Biochemist: The site on this DUF397 domain-containing protein from Streptomycetaceae combines a strand edge, greasy side chains and acidic groups. How does a minibinder satisfy all three?

The target: MSASPTEWQKSSFSGGGGENCVELKRAHDGAIKMRESDDPNVVVSTTPEKLAAFIAGVKAGEFDHLLS

The starting binder: MPRIYITSELRRARDGRRVVRFVAAFANGGFERRVVLDVTLPADLPEDEARRRADRLAEQFFAWLAEQNPALEALYRAFARRLRRR

Backbone model:
Amino acid sequence: MSASPTEWQKSSFSGGGGENCVELKRAHDGAIKMRESDDPNVVVSTTPEKLAAFIAGVKAGEFDHLLS
Amino acid sequence: MPRIYITSELRRARDGRRVVRFVAAFANGGFERRVVLDVTLPADLPEDEARRRADRLAEQFFAWLAEQNPALEALYRAFARRLRRR
Repeated sequence: MSASPTEWQKSSFSGGGGENCVELKRAHDGAIKMRESDDPNVVVSTTPEKLAAFIAGVKAGEFDHLLS
Repeated sequence: MPRIYITSELRRARDGRRVVRFVAAFANGGFERRVVLDVTLPADLPEDEARRRADRLAEQFFAWLAEQNPALEALYRAFARRLRRR
């Protein structure tokens, strides 16, 4: 598992808005970044550690009351 | 009982660019988990436009997470609902 790509990569993800293409990359500092192809100056960032901790809470069943 | 709180704050970076920071907090009893999303936007956007574009992209990010992790669908739906009630 080598270096993270520094280039935006297009995703075929379409669940958020139909025809919009989203692009993703992992920055050198480990942040995960996303943008829409047609709005490239608007970028969301988060870090894998914080995201993983959040997802772990979900997997531990902390949302189960909302789903039941 | 678990509760989901999603808040946002509009800021300016030192270079004048807009930043909207979303904090998705998940509370259960006496403890809390947080994830922070920072959306960076061009400096010259009106405040309402910056918030609207940031909300759209953050929603897409949570939708992408839900595609990767179906258990997060409820979180995505909660986020989308809060944007509409804003």

Structural biologist: It pairs a strand with that edge and lays helices alongside. The structures and outcomes here are model predictions, plausible but never measured.

Biochemist: Take the binder changes R to V at position 33, L to M at 65 and L to I at 72.

Structural biologist: R33 touches target G57 and salt-bridges to E62, while L65 meets target L51 and L72 meets I55 and V58. The design scores far below the start, with no reliable placement. Losing the charge pair may contribute, but the changes cannot be separated.

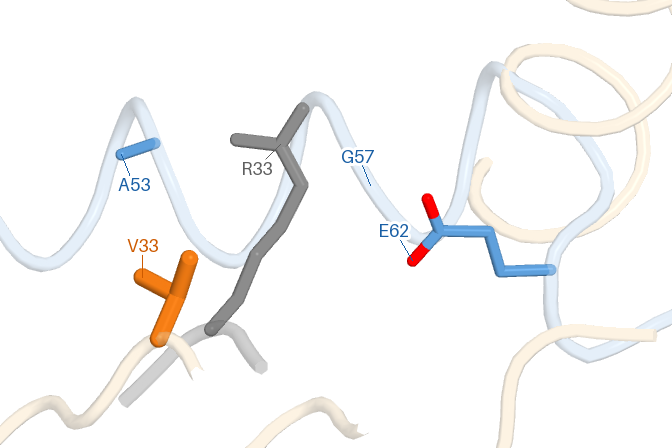
R to V at 33, overlaid on the earlier pose near target A53, G57 and E62, with the old side chain gray, the new orange and the target blue. The close-ups each come from a single predicted structure, whose polar contacts are dashed; some don't hold up in repeat predictions, and the text doesn't count them.

Biochemist: What about N to I at 28 and R to Y at 53?

Structural biologist: N28 grazes target E62, and R53 salt-bridges to target D39. Predicted affinity is far lower, and no dependable pose emerges. Removing polar partners from two acids is a possible cause.

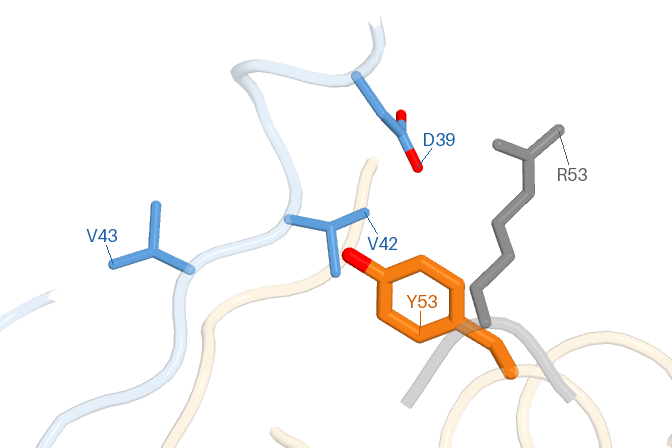
R to Y at 53, overlaid on the earlier pose near target D39, V42 and V43.

Biochemist: And F to L at 26, V to L at 35 and Q to R at 60?

Structural biologist: F26 rests on target F63, V35 on F54, and Q60 hydrogen-bonds to target E36. This design outperforms the start in silico and becomes the running best. The leucines add contacts with target F54 and L51, respectively. R60 salt-bridges to E36 and hydrogen-bonds to the target backbone at G15 and N20. Fuller packing and charge pairing could both help.

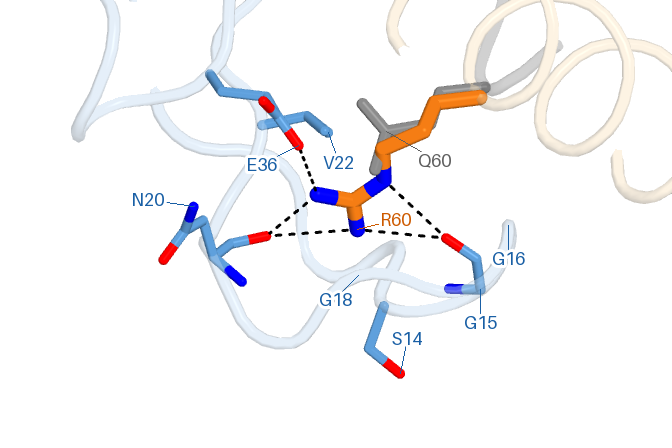
Q to R at 60, with target G15, N20 and E36.

Biochemist: From there, T to S at 40 and Y to R at 76?

Structural biologist: T40 pairs with target V43 through the backbone, and Y76 brushes target G16. The design scores level with the running best, which stays. R76 has no lasting contact, while S40 keeps the pairing, which needs no side-chain methyl.

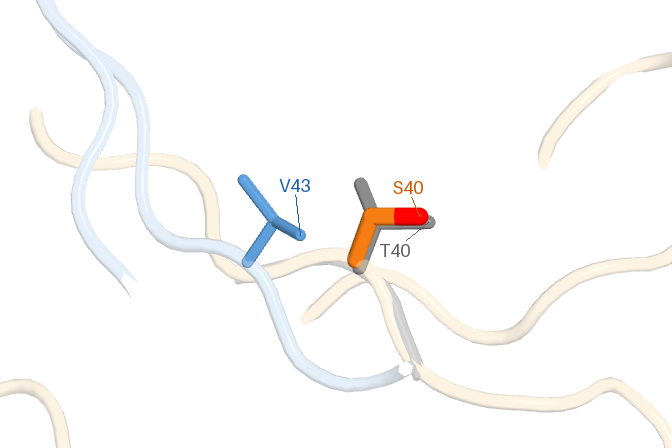
T to S at 40, with target V43.

Biochemist: How about I to S at 4 and R to K at 60?

Structural biologist: I4 lies against target L66, and R60 bridges E36 and the glycine-rich loop. Predicted affinity is about the same, so neither is kept. S4 only skims L66, but K60 retains the salt bridge and bonds to the target backbone at S14 and G15. Either cation seems to serve.

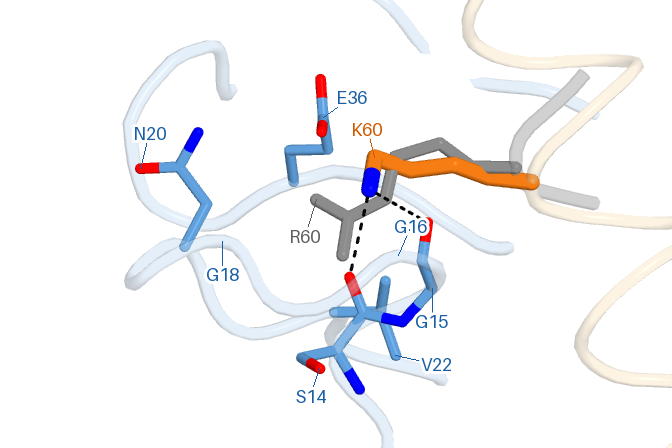
R to K at 60, with target S14, G15 and E36.

Biochemist: What of A to R at 27 and N to S at 28?

Structural biologist: A27 grazes target F63 and L66. N28 bonds to the backbone of target E62 and touches F63 and H65. The pair is predicted to strengthen binding, and both carry forward. R27 hardly meets the target, whereas S28 keeps the backbone bond and adds one to H65, a possible source of the gain.

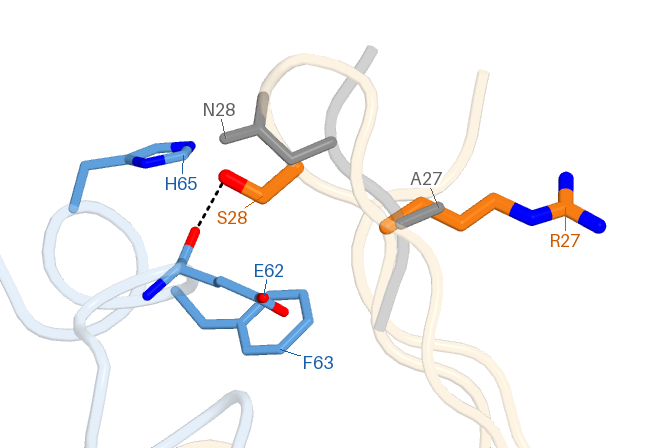
N to S at 28 and A to R at 27, with target E62, F63 and H65.

Biochemist: Suppose L to I at 41 and F to W at 61.

Structural biologist: L41 sits on target V42, and F61 on target M34, V44 and T46. These changes are predicted to destabilize the complex. Those contacts persist and W61 adds target L51, but binder S28 loses its bond to E62. The larger ring may fit awkwardly.

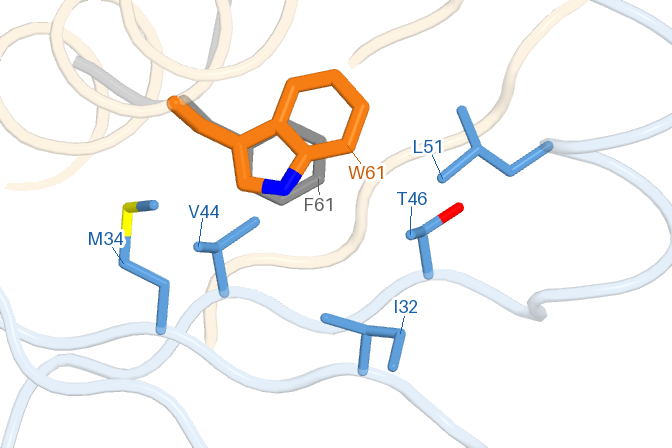
F to W at 61, with target M34, V44, T46 and L51.

Biochemist: And R to K at 3, L to I at 26 and V to T at 39?

Structural biologist: Their target partners are L66 for R3, F54 and F63 for L26, and V44 for V39. The design underperforms the running best in silico. K3 lets go, while the others keep their partners. Threonine puts a hydroxyl against a greasy surface, perhaps at a cost.

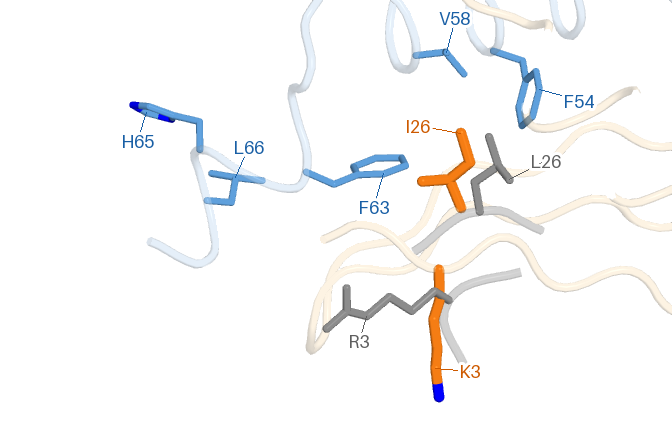
L to I at 26 and R to K at 3, with target F54, F63 and L66.

Biochemist: What about R to P at 34, L to D at 41 and A to L at 63?

Structural biologist: R34 brushes target F54, L41 touches V42, and A63 touches F13. Predicted binding is essentially unchanged, so the running best stands. Each replacement keeps its neighbour, which suggests that position 41 need not be hydrophobic.

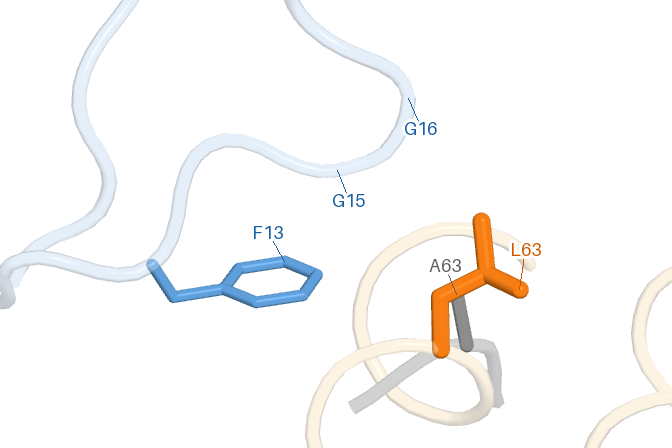
A to L at 63, with target F13, G15 and G16.

Biochemist: Then L to M at 41 and L to F at 57?

Structural biologist: L41 meets target V42, and L57 nestles among target M34, R35, V42, V43 and V44. The pair is predicted to weaken binding sharply. M41 keeps its contact, but F57 leaves M34, R35 and V43 for the target acids E36 and D39. The ring probably cannot fit where leucine does.

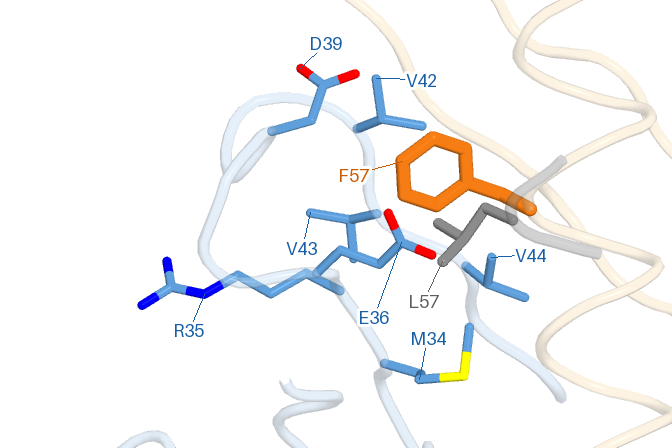
L to F at 57, with target M34, E36, D39 and V42 to V44.

Biochemist: Consider R to I at 3, V to N at 36 and R to Y at 53.

Structural biologist: R3 touches target L66, V36 makes a backbone hydrogen bond to target T46, and R53 pairs with D39. Predicted affinity is lower. I3 and N36 merely graze the target, and the T46 bond disappears. Y53 hydrogen-bonds to target E36 and D39, which may not replace a salt bridge.

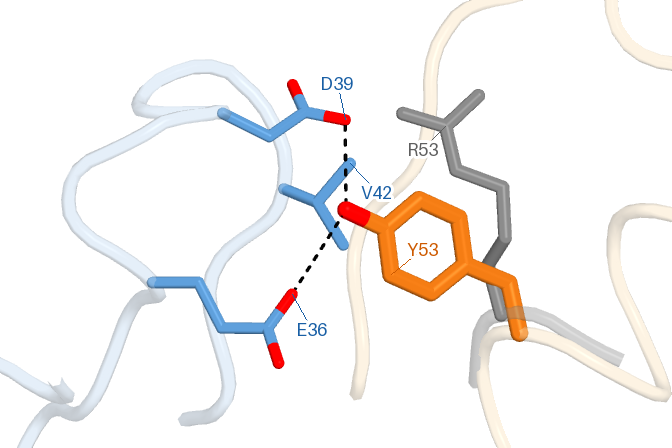
R to Y at 53, with target E36, D39 and V42.

Biochemist: And F to V at 31, A to V at 58 and N to H at 69?

Structural biologist: F31 lies on target E62 and F63, A58 has no stable contact, and N69 touches target I55. The design scores above the running best and replaces it. V31 keeps only F63, and V58 stays off the target. H69 holds I55 and adds packing and a hydrogen bond with target K59, plausibly part of the gain.

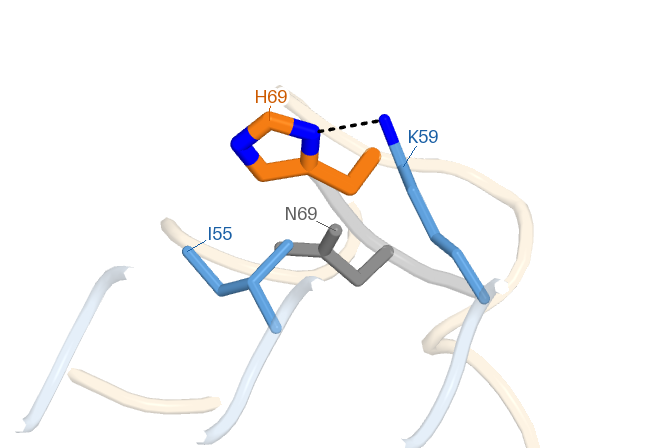
N to H at 69, with target I55 and K59.

Biochemist: What of R to W at 18 and V to I at 36?

Structural biologist: R18 is clear of the target, and V36 makes the backbone bond to T46. The design underperforms in silico. W18 also stays clear and I36 keeps the bond, so their contacts offer no explanation.

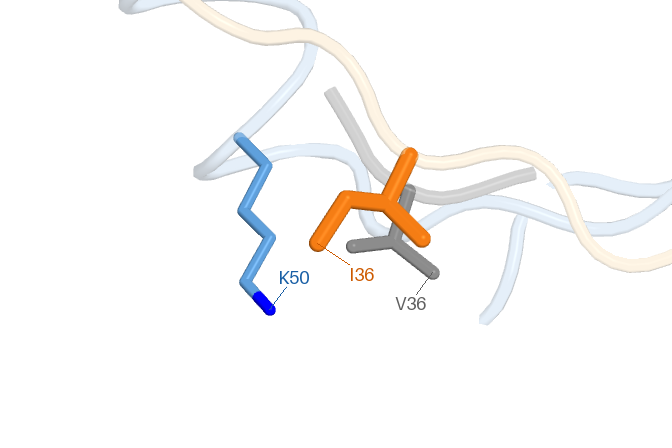
V to I at 36, with target K50.

Biochemist: How about V to Y at 31, L to H at 41 and H to Y at 69?

Structural biologist: V31 touches target F63, L41 touches V42, and H69 engages I55 and K59. This set scores below the running best. H41 keeps V42, and Y31 trades F63 for target E62. Y69 adds target V58 but lacks the hydrogen bond to K59, which may matter more.

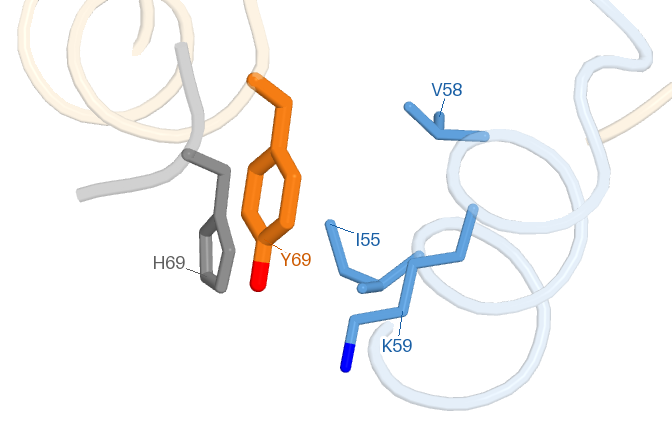
H to Y at 69, with target I55, V58 and K59.

Biochemist: And T to S at 40 with A to R at 74?

Structural biologist: T40 pairs with target V43, and A74 touches target L67. Predicted affinity hardly moves, and neither is adopted. Both contacts survive, so these side chains appear flexible in identity.

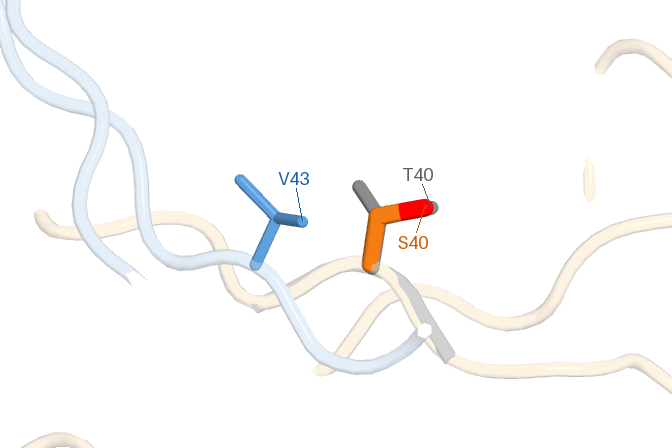
T to S at 40, with target V43.

Biochemist: What about R to Q at 34, V to L at 39 and F to G at 62?

Structural biologist: R34 skims target K50 and F54, V39 rests on V44, and F62 brushes F54. The changes are predicted to weaken binding. Q34 and L39 keep their neighbours, and G62 makes no lasting contact. Glycine may loosen the binder's helix.

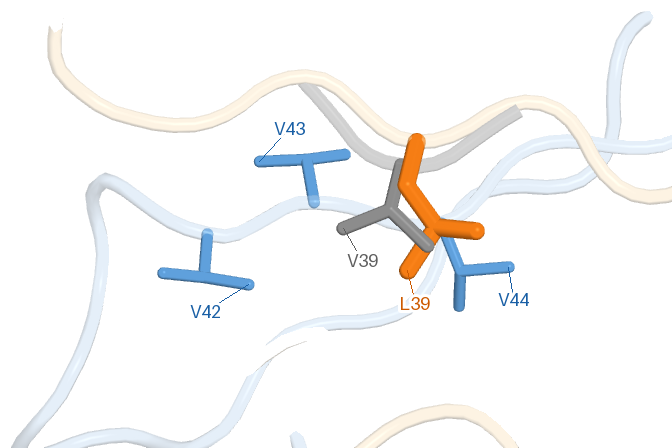
V to L at 39, with target V42, V43 and V44.

Biochemist: And L to S at 35, T to R at 40 and F to K at 61?

Structural biologist: L35 covers target K50, L51 and F54, T40 pairs with V43, and F61 covers M34, V44 and L51. The design scores far below the running best, without a trustworthy pose. Putting a hydroxyl and a charge into this greasy patch probably disrupts it.

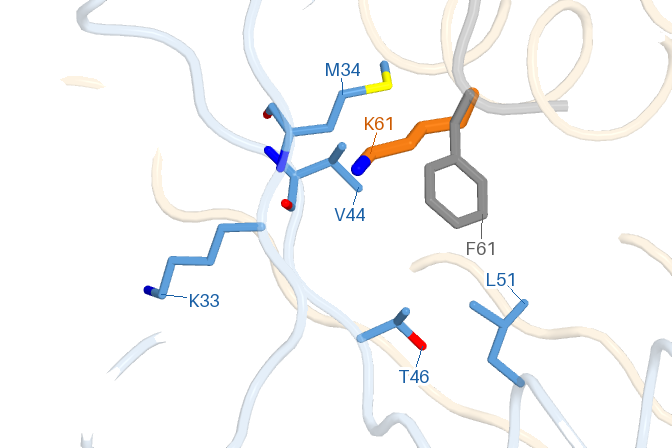
F to K at 61, overlaid on the earlier pose near target M34, V44 and L51.

Biochemist: Which design is best overall?

Structural biologist: The one carrying L26, R27, S28, V31, L35, V58, R60 and H69, whose predicted affinity is far higher than the start's.

Its sequence: MPRIYITSELRRARDGRRVVRFVAALRSGGVERRLVLDVTLPADLPEDEARRRADRLVERFFAWLAEQHPALEALYRAFARRLRRR

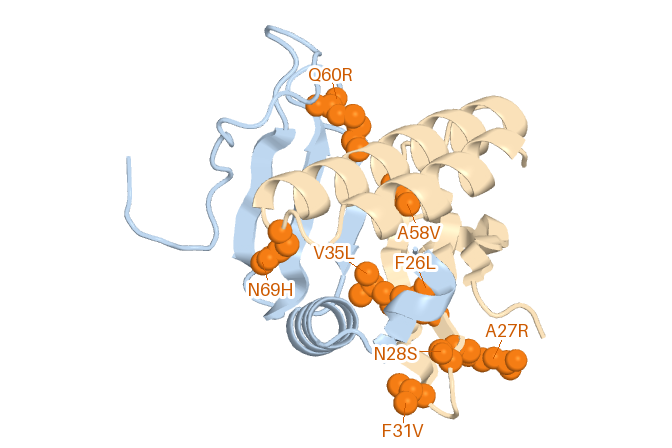
The final complex, with the target pale blue, the binder pale orange and the changed side chains as orange spheres.

Biochemist: So what does this target want?

Structural biologist: The predictions favor backbone bonds from binder positions 36, 38 and 40 to target T46, S45 and V43, flanked by fitted hydrophobic side chains. Binder L26 and L35 cover target F54, L57 and F61 cover M34 and V44, and W64 covers F13. Around them, the predictions favor cations at binder positions 33, 53, 56 and 60 facing target E62, D39 and E36, a small polar residue at 28, and histidine at 69 beside target K59.

Since the changes come in groups, individual blame is uncertain, but the predictions argue against larger rings at binder positions 57 and 61, polar residues at 35, 39 and 61, and giving up the salt bridges.